Target, a DUF1232 domain-containing protein from Bacillales: MADWKTTYTHFLKQAKEDIRDREQLGDLLVQGERALAKVTVDVASNEISNIEREEELTLYFQMKQMLNMLRALYNEQFEMQADKQEELVAAILYFVSPFDAIPDDVPLGLFDDAQVIDYVHEQLASDIDRFHNDM

Starting minibinder: MKLIFETDNFKVEIDYRPDSNSIYVTKRRKDDPKFKINLYIGGEPLPEKYSPEEIKERVKEEFEEIIKLLKAAGFELKEEIEQ

The two are predicted to dock like this:
Amino acid sequence: MADWKTTYTHFLKQAKEDIRDREQLGDLLVQGERALAKVTVDVASNEISNIEREEELTLYFQMKQMLNMLRALYNEQFEMQADKQEELVAAILYFVSPFDAIPDDVPLGLFDDAQVIDYVHEQLASDIDRFHNDM
Amino acid sequence: MKLIFETDNFKVEIDYRPDSNSIYVTKRRKDDPKFKINLYIGGEPLPEKYSPEEIKERVKEEFEEIIKLLKAAGFELKEEIEQ
């Protein structure tokens, strides 16, 4: 019932506002880089299993890709349709949110983040390919 | 320069192109080759914020950080291909 899709829909609504506000996008870029730094620490940690480390590394690469695209949009070096920009921003908002609607009681606490990020990565697949080829 | 890192289940290919300030990373599952993740890193700061030399150094630092993360994650370097 209350799952990652409900929480994600909330961030989609917020993303509609944020894509029109350059200061909010700049703040989101800063928050995203801080969140990535925490993933980097977790990957280097002795406190998690090798399987959990693999999942964290995957999350790192996916989020780094999304942040690079947001930065390119912010710097007007890349263009996307507005609905795709909303998906990108919503995924990053979900990732950086200090208040998760779904508890982190699953091992690593990344299960819902990974589902959201995988979903958005699929929705943005053509934009990601274009970013990869054009840049 | 292209580096190939592997664990039992995953393969990561890194193409570091310092002349164009870019890094291409592909991570794949060996048991499901349709499942892959691409990452591109390029000279990203606004030009007026960083010099070309500073951008080159930052991209090199990104490359070195990715190597550290792969090793911390248990990946082993299997091939190094100079181009």

All structures and binding outcomes described here were predicted computationally, and none was measured.

## Design 1: E62K

E62K in the binder was predicted to strongly disfavor binding. E62, on the binder's helix, had formed a salt bridge with target K64; with lysine there, no reliable bound arrangement emerged. Turning an attractive pair into like charges was the likely cause.

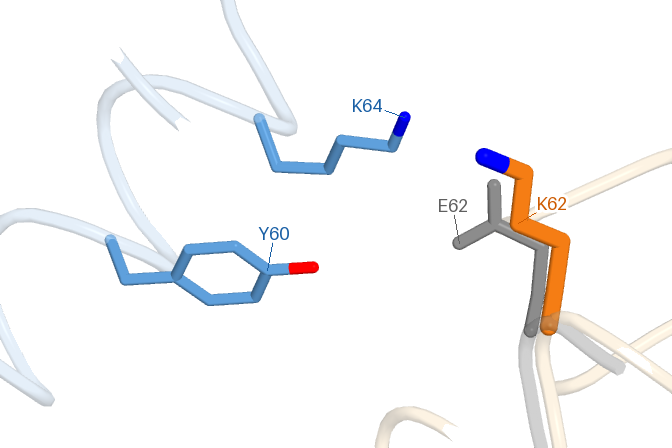
E62K near target Y60 and K64, with the old side chain gray, the new one orange and target residues blue. Only one of the repeated predictions is pictured each time, with dashes for its possible hydrogen bonds; a bond that most other predictions lack is treated as absent in the text.

## Design 2: E44A

Introducing E44A left predicted affinity essentially unchanged. This loop glutamate had only grazed target N68, R71, N75 and Q77, and alanine made no lasting contact. The acidic side chain appeared dispensable, and the starting sequence remained the parent.

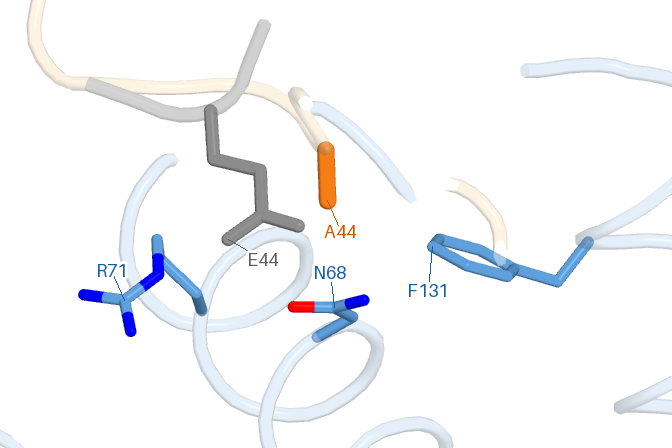
E44A with target N68, R71 and F131.

## Design 3: L70I

In the L70I variant, modelled binding was stronger than in the parent. Leucine on the binder's helix had merely brushed target L57 and F61, whereas isoleucine, branching nearer the backbone, settled against F61. Binder V12 also reached that ring and T7 met target E54, although binder K27 exchanged its salt bridge with E54 for a backbone hydrogen bond. A closer nonpolar fit around F61 plausibly explained the gain, and L70I was carried forward.

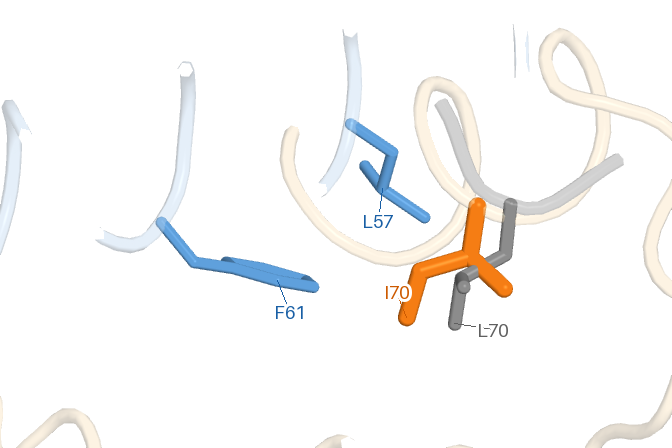
L70I beside target L57 and F61.

## Design 4: A73K

Predicted affinity fell sharply following A73K. The helical alanine had rested against target R53 and L57. Lysine kept these contacts and added a salt bridge with target E56, but binder T7 lost E54 and V12 lost F61. The long side chain may have disturbed the surrounding fit by more than an ion pair could repay.

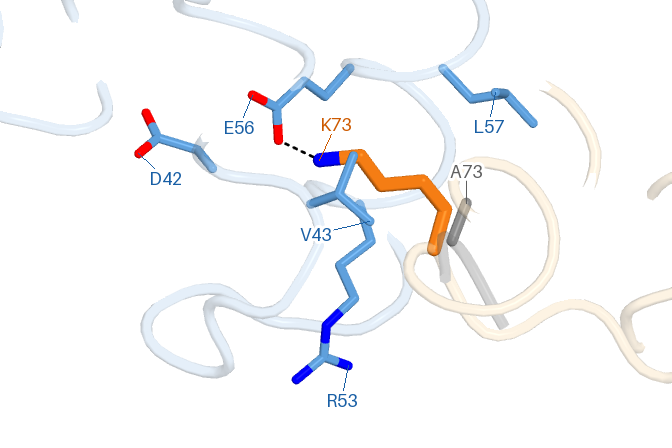
A73K among target D42, V43, R53, E56 and L57.

## Design 5: N9R

N9R had a neutral influence on predicted binding. The loop asparagine had scarcely reached target E54, while arginine formed salt bridges with E54 and E55. Exposed ion pairs often yield little because both partners must shed water, which may have applied here. The parent was retained.

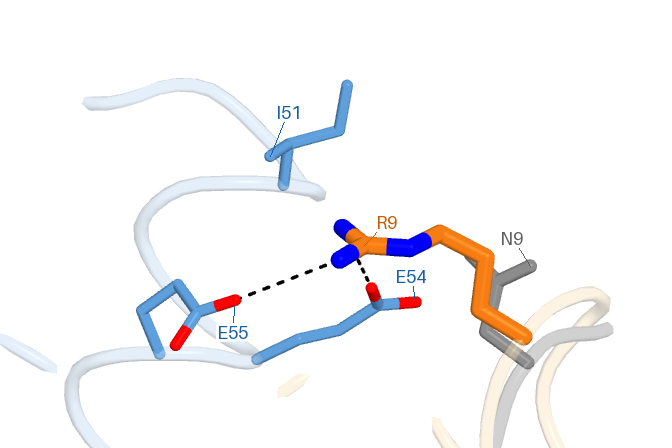
N9R with target I51, E54 and E55.

## Design 6: L39Q

Introducing L39Q decreased the binder's predicted affinity. From the fourth strand, leucine had lain against target F61, K64 and Q65; glutamine retained only F61. A polar amide was probably a poor match for a surface formed by an aromatic ring and the carbon stems of long side chains.

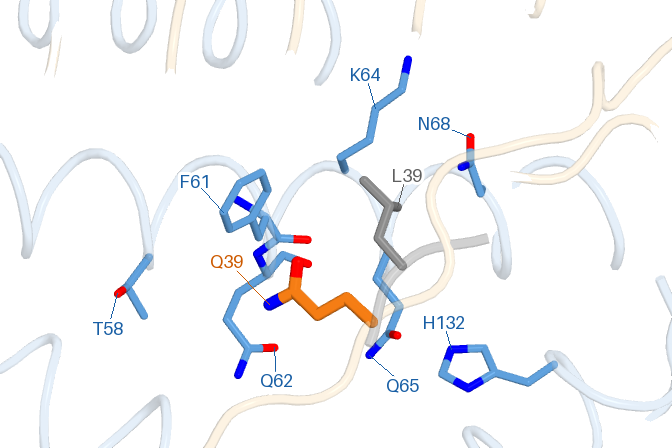
L39Q amid target T58, F61, Q62, K64, Q65, N68 and H132.

## Design 7: K68S

The K68S variant was predicted to bind more weakly than the parent. Neither residue at this position on the binder's helix made steady contact with the target, so direct interactions did not explain the result. Serine favors helices less than lysine does, and an indirect effect might account for the loss of binder V12's contact with target F61.

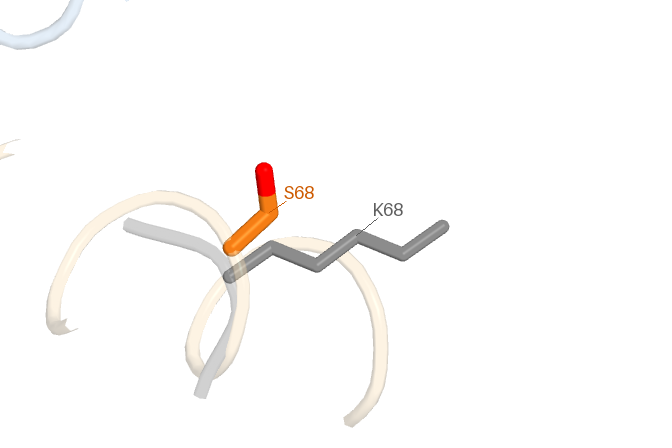
K68S, with no target residue close enough to be drawn.

## Design 8: A73Y

Computed affinity decreased following A73Y. Tyrosine gave up alanine's contact with target R53, kept L57, reached V43 and hydrogen-bonded to E56. As with lysine, binder T7 and V12 lost their packing against target E54 and F61, again suggesting that bulk here compromised the fit elsewhere.

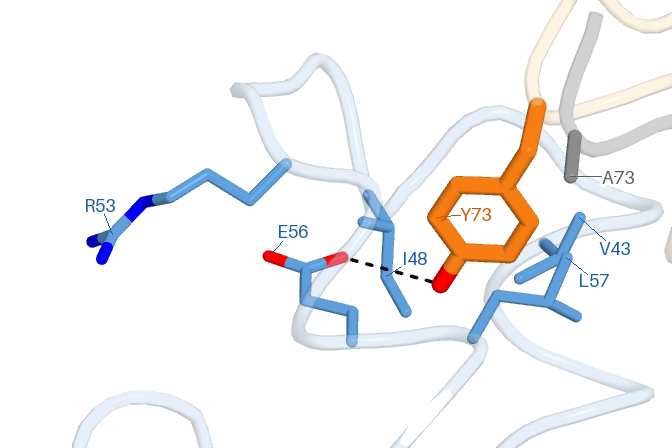
A73Y among target V43, I48, R53, E56 and L57.

## Design 9: L69Q

L69Q was predicted to disfavor binding. Leucine projected from the binder's helix into a patch formed by target T40, V43 and Y60. Glutamine still met T40 and Y60 but lost V43, and its amide was probably less suited to this largely nonpolar setting.

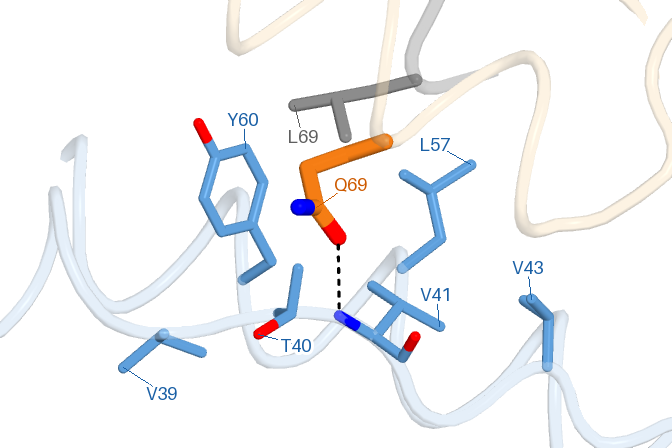
L69Q facing target V39, T40, V41, V43, L57 and Y60.

## Design 10: N9R/K27N

Introducing N9R/K27N increased predicted affinity. Arginine again paired with target E54 and E55. On the binder's third strand, asparagine preserved lysine's hydrogen bond to target T58 and its contact with F61, while relinquishing L57 and the E54 backbone.

Since N9R alone had been neutral in the same parent, K27N appeared necessary for the gain, perhaps because a compact amide satisfied T58 without bringing a charge near F61. Whether it would have sufficed without arginine was not tested. Both replacements were carried forward.

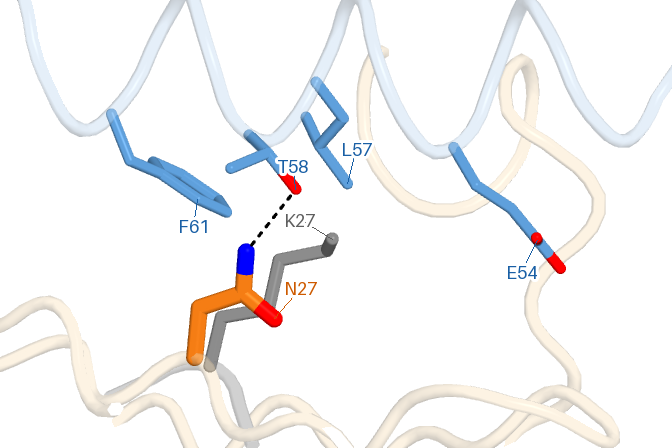
K27N with target E54, L57, T58 and F61.

## Design 11: F35W

With F35W, the modelled complex was tighter than the parent's. Phenylalanine in this binder loop had leaned on target T58. Tryptophan maintained that contact and hydrogen-bonded to target D118, while binder I37 gained contact with target I117. The indole ring offers both an aromatic face and an NH donor, which likely suited this mixed surface. This design became the parent.

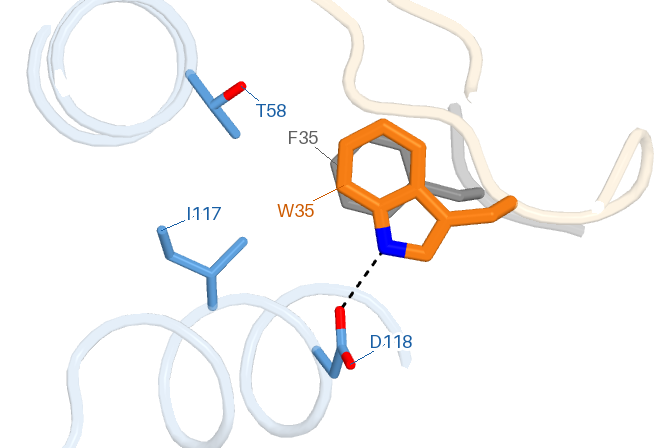
F35W beside target T58, I117 and D118.

## Design 12: Y40F

Predicted affinity was maintained following Y40F. On the fourth strand, phenylalanine preserved the packing against target F131, H132 and M135 and the backbone hydrogen bonds with Q65 and N68. Hydrogen bonds to H132 and the M135 backbone disappeared at little apparent cost, suggesting that the hydroxyl was expendable. The parent kept tyrosine.

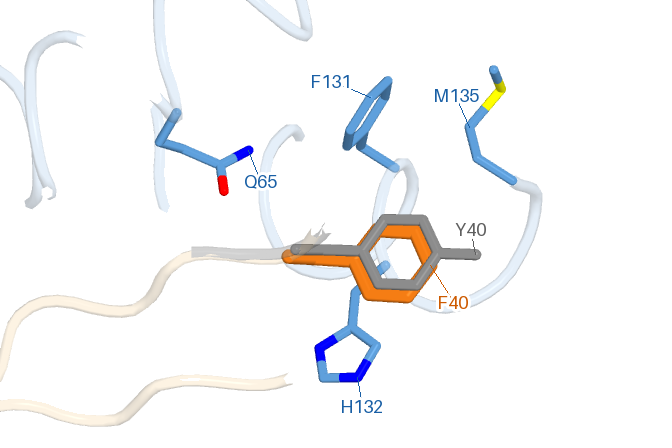
Y40F against target Q65, F131, H132 and M135.

## Design 13: E44K/I70D

E44K/I70D strongly disfavored binding in the prediction, and the binder shifted on the target. Lysine lost the faint contacts of E44 with target Q77 and M135. Aspartate lost the contact of I70 with target F61 and only skimmed L57. A carboxylate in this hydrophobic cluster was the likelier cause, given the earlier tolerance of E44A, but neither replacement was tested alone.

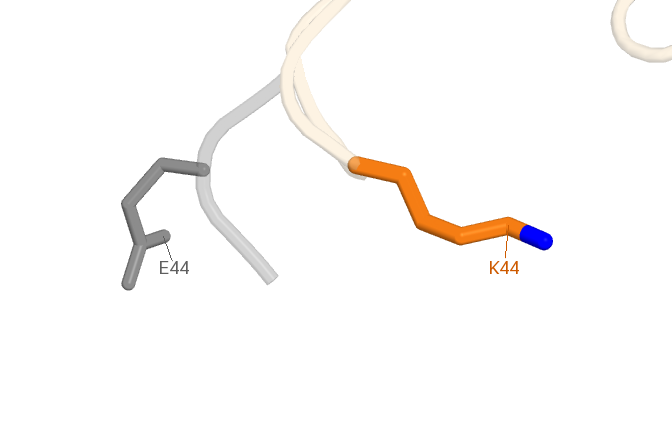
E44K, with the old binder overlaid on the new pose and no target residue near enough to be drawn.

## Design 14: I66L

Introducing I66L made no appreciable difference to predicted affinity. Both isomers sat on the binder's helix at the fringe of target Y60 and F61. Such loose contact presumably placed little demand on side-chain shape, and the replacement was not kept.

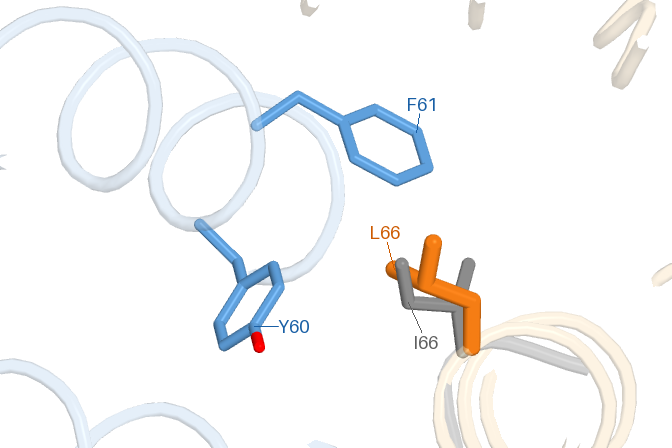
I66L near target Y60 and F61.

## Design 15: L69P

The L69P variant was expected to bind far more weakly than the parent. Proline touched target L57 and Y60 but abandoned T40 and V43, and binder R9 lost its salt bridge with target E55. Proline lacks both leucine's reach and the backbone NH needed within a helix, so it probably harmed packing and helix geometry together.

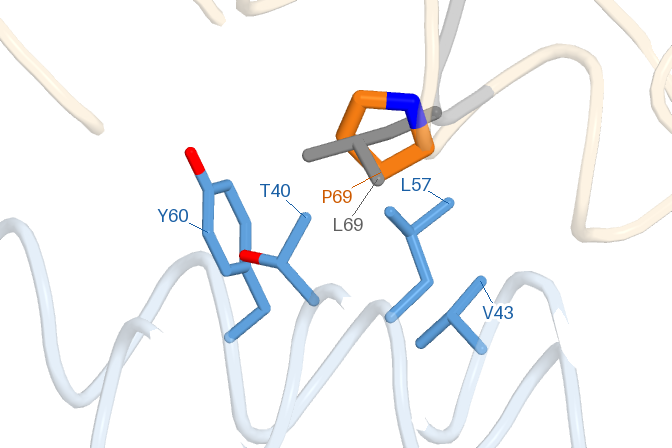
L69P with target T40, V43, L57 and Y60.

## Design 16: P47S

Modelled affinity stayed near the parent's following P47S. The loop proline had made only glancing contact with target Q77, and serine made none that persisted. This peripheral position appeared to contribute little, and the parent stood.

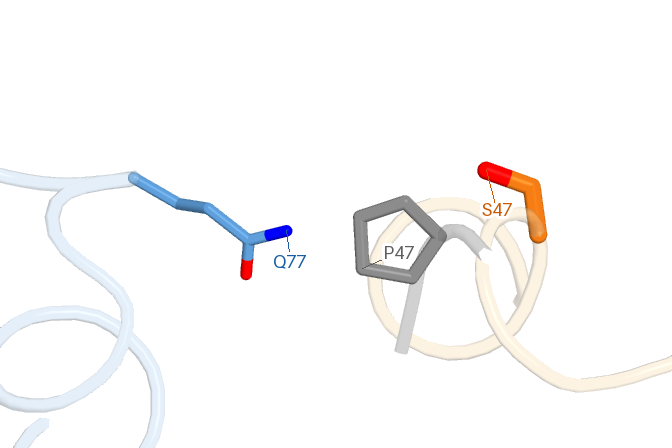
P47S near target Q77.

## Design 17: Y24F/L69F

Y24F/L69F was predicted to weaken binding severely. On the third strand, F24 engaged target H132 more fully than tyrosine had, while F69 kept target T40, V43 and Y60 and added L57. Elsewhere, binder W35 lost its hydrogen bond to target D118, and binder Y40 lost its contact with F131 and its bond to the M135 backbone. Added bulk may have unsettled these distant interactions, but the effects of the two replacements could not be separated.

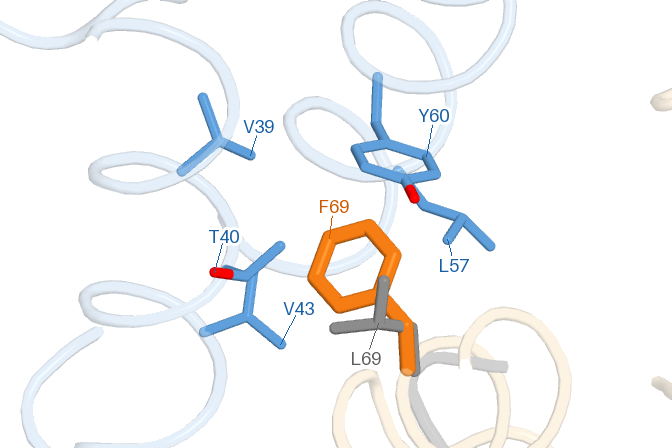
L69F among target V39, T40, V43, L57 and Y60.

## Design 18: A72L

Introducing A72L left computed affinity about the same. The helical alanine had sat against target A44, whereas leucine only brushed V43, A44 and R53. The larger side chain seemed to be accommodated without finding a snug site, and it was not adopted.

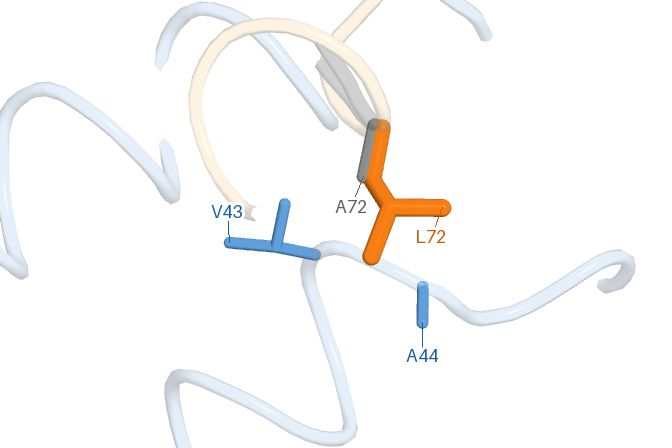
A72L beside target V43 and A44.

## Design 19: A73G

In the A73G variant, predicted binding was weaker than in the parent. Without alanine's methyl group, the packing against target R53 and L57 gave way to marginal contacts with V43, R53 and E54. Glycine also tends to destabilize helices. Together with the lysine and tyrosine results, this suggested a site suited to a small side chain.

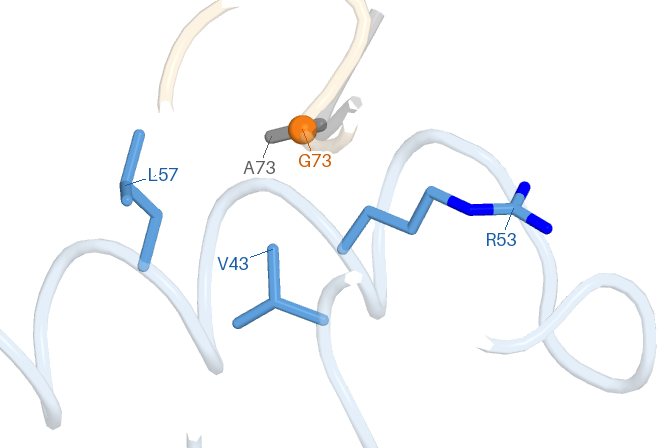
A73G with target V43, R53 and L57.

## The final design and the target's preferences

Design 11, carrying N9R/K27N/F35W/L70I, was the best overall. It was predicted to bind far better than the starting minibinder, with a confidently modelled interface.

Final sequence: MKLIFETDRFKVEIDYRPDSNSIYVTNRRKDDPKWKINLYIGGEPLPEKYSPEEIKERVKEEFEEIIKLIKAAGFELKEEIEQ

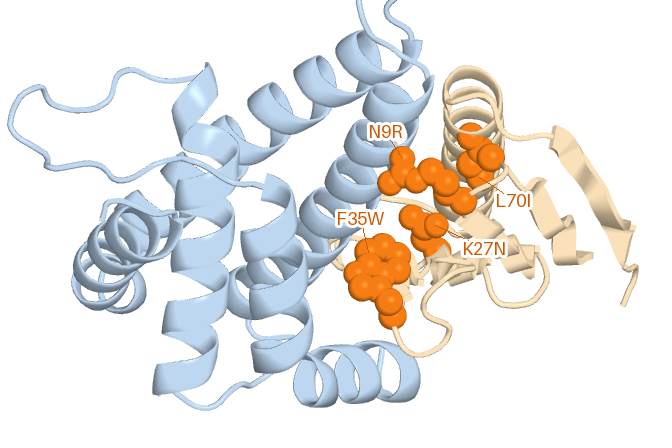
The final complex, with the target pale blue, the binder pale orange and side chains that differ from the start as orange spheres.

The predictions favored a close nonpolar fit around target F61, supplied by binder V12, V25, L39 and I70, with isoleucine preferred to leucine at 70. They also favored leucine at binder position 69 against target T40, V43 and Y60, alanine at 73 against target R53 and L57, and an aromatic ring at 40 against target F131, H132 and M135.

Around these contacts, the favored polar partners were binder E62 for target K64, W35 for target D118, and N27 for target T58, the last in combination with R9 near target E54 and E55. Binder positions 44, 47, 66 and 72 tolerated the single replacements tried, whereas K68 was preferred to serine despite lacking steady target contact.

The predictions argued against lysine at binder position 62, glutamine at 39 or 69, proline at 69, and either bulk or glycine at 73. E44K/I70D and Y24F/L69F were disfavored as pairs. New contacts did not guarantee stronger predicted binding, and tended to help when the surrounding fit was preserved.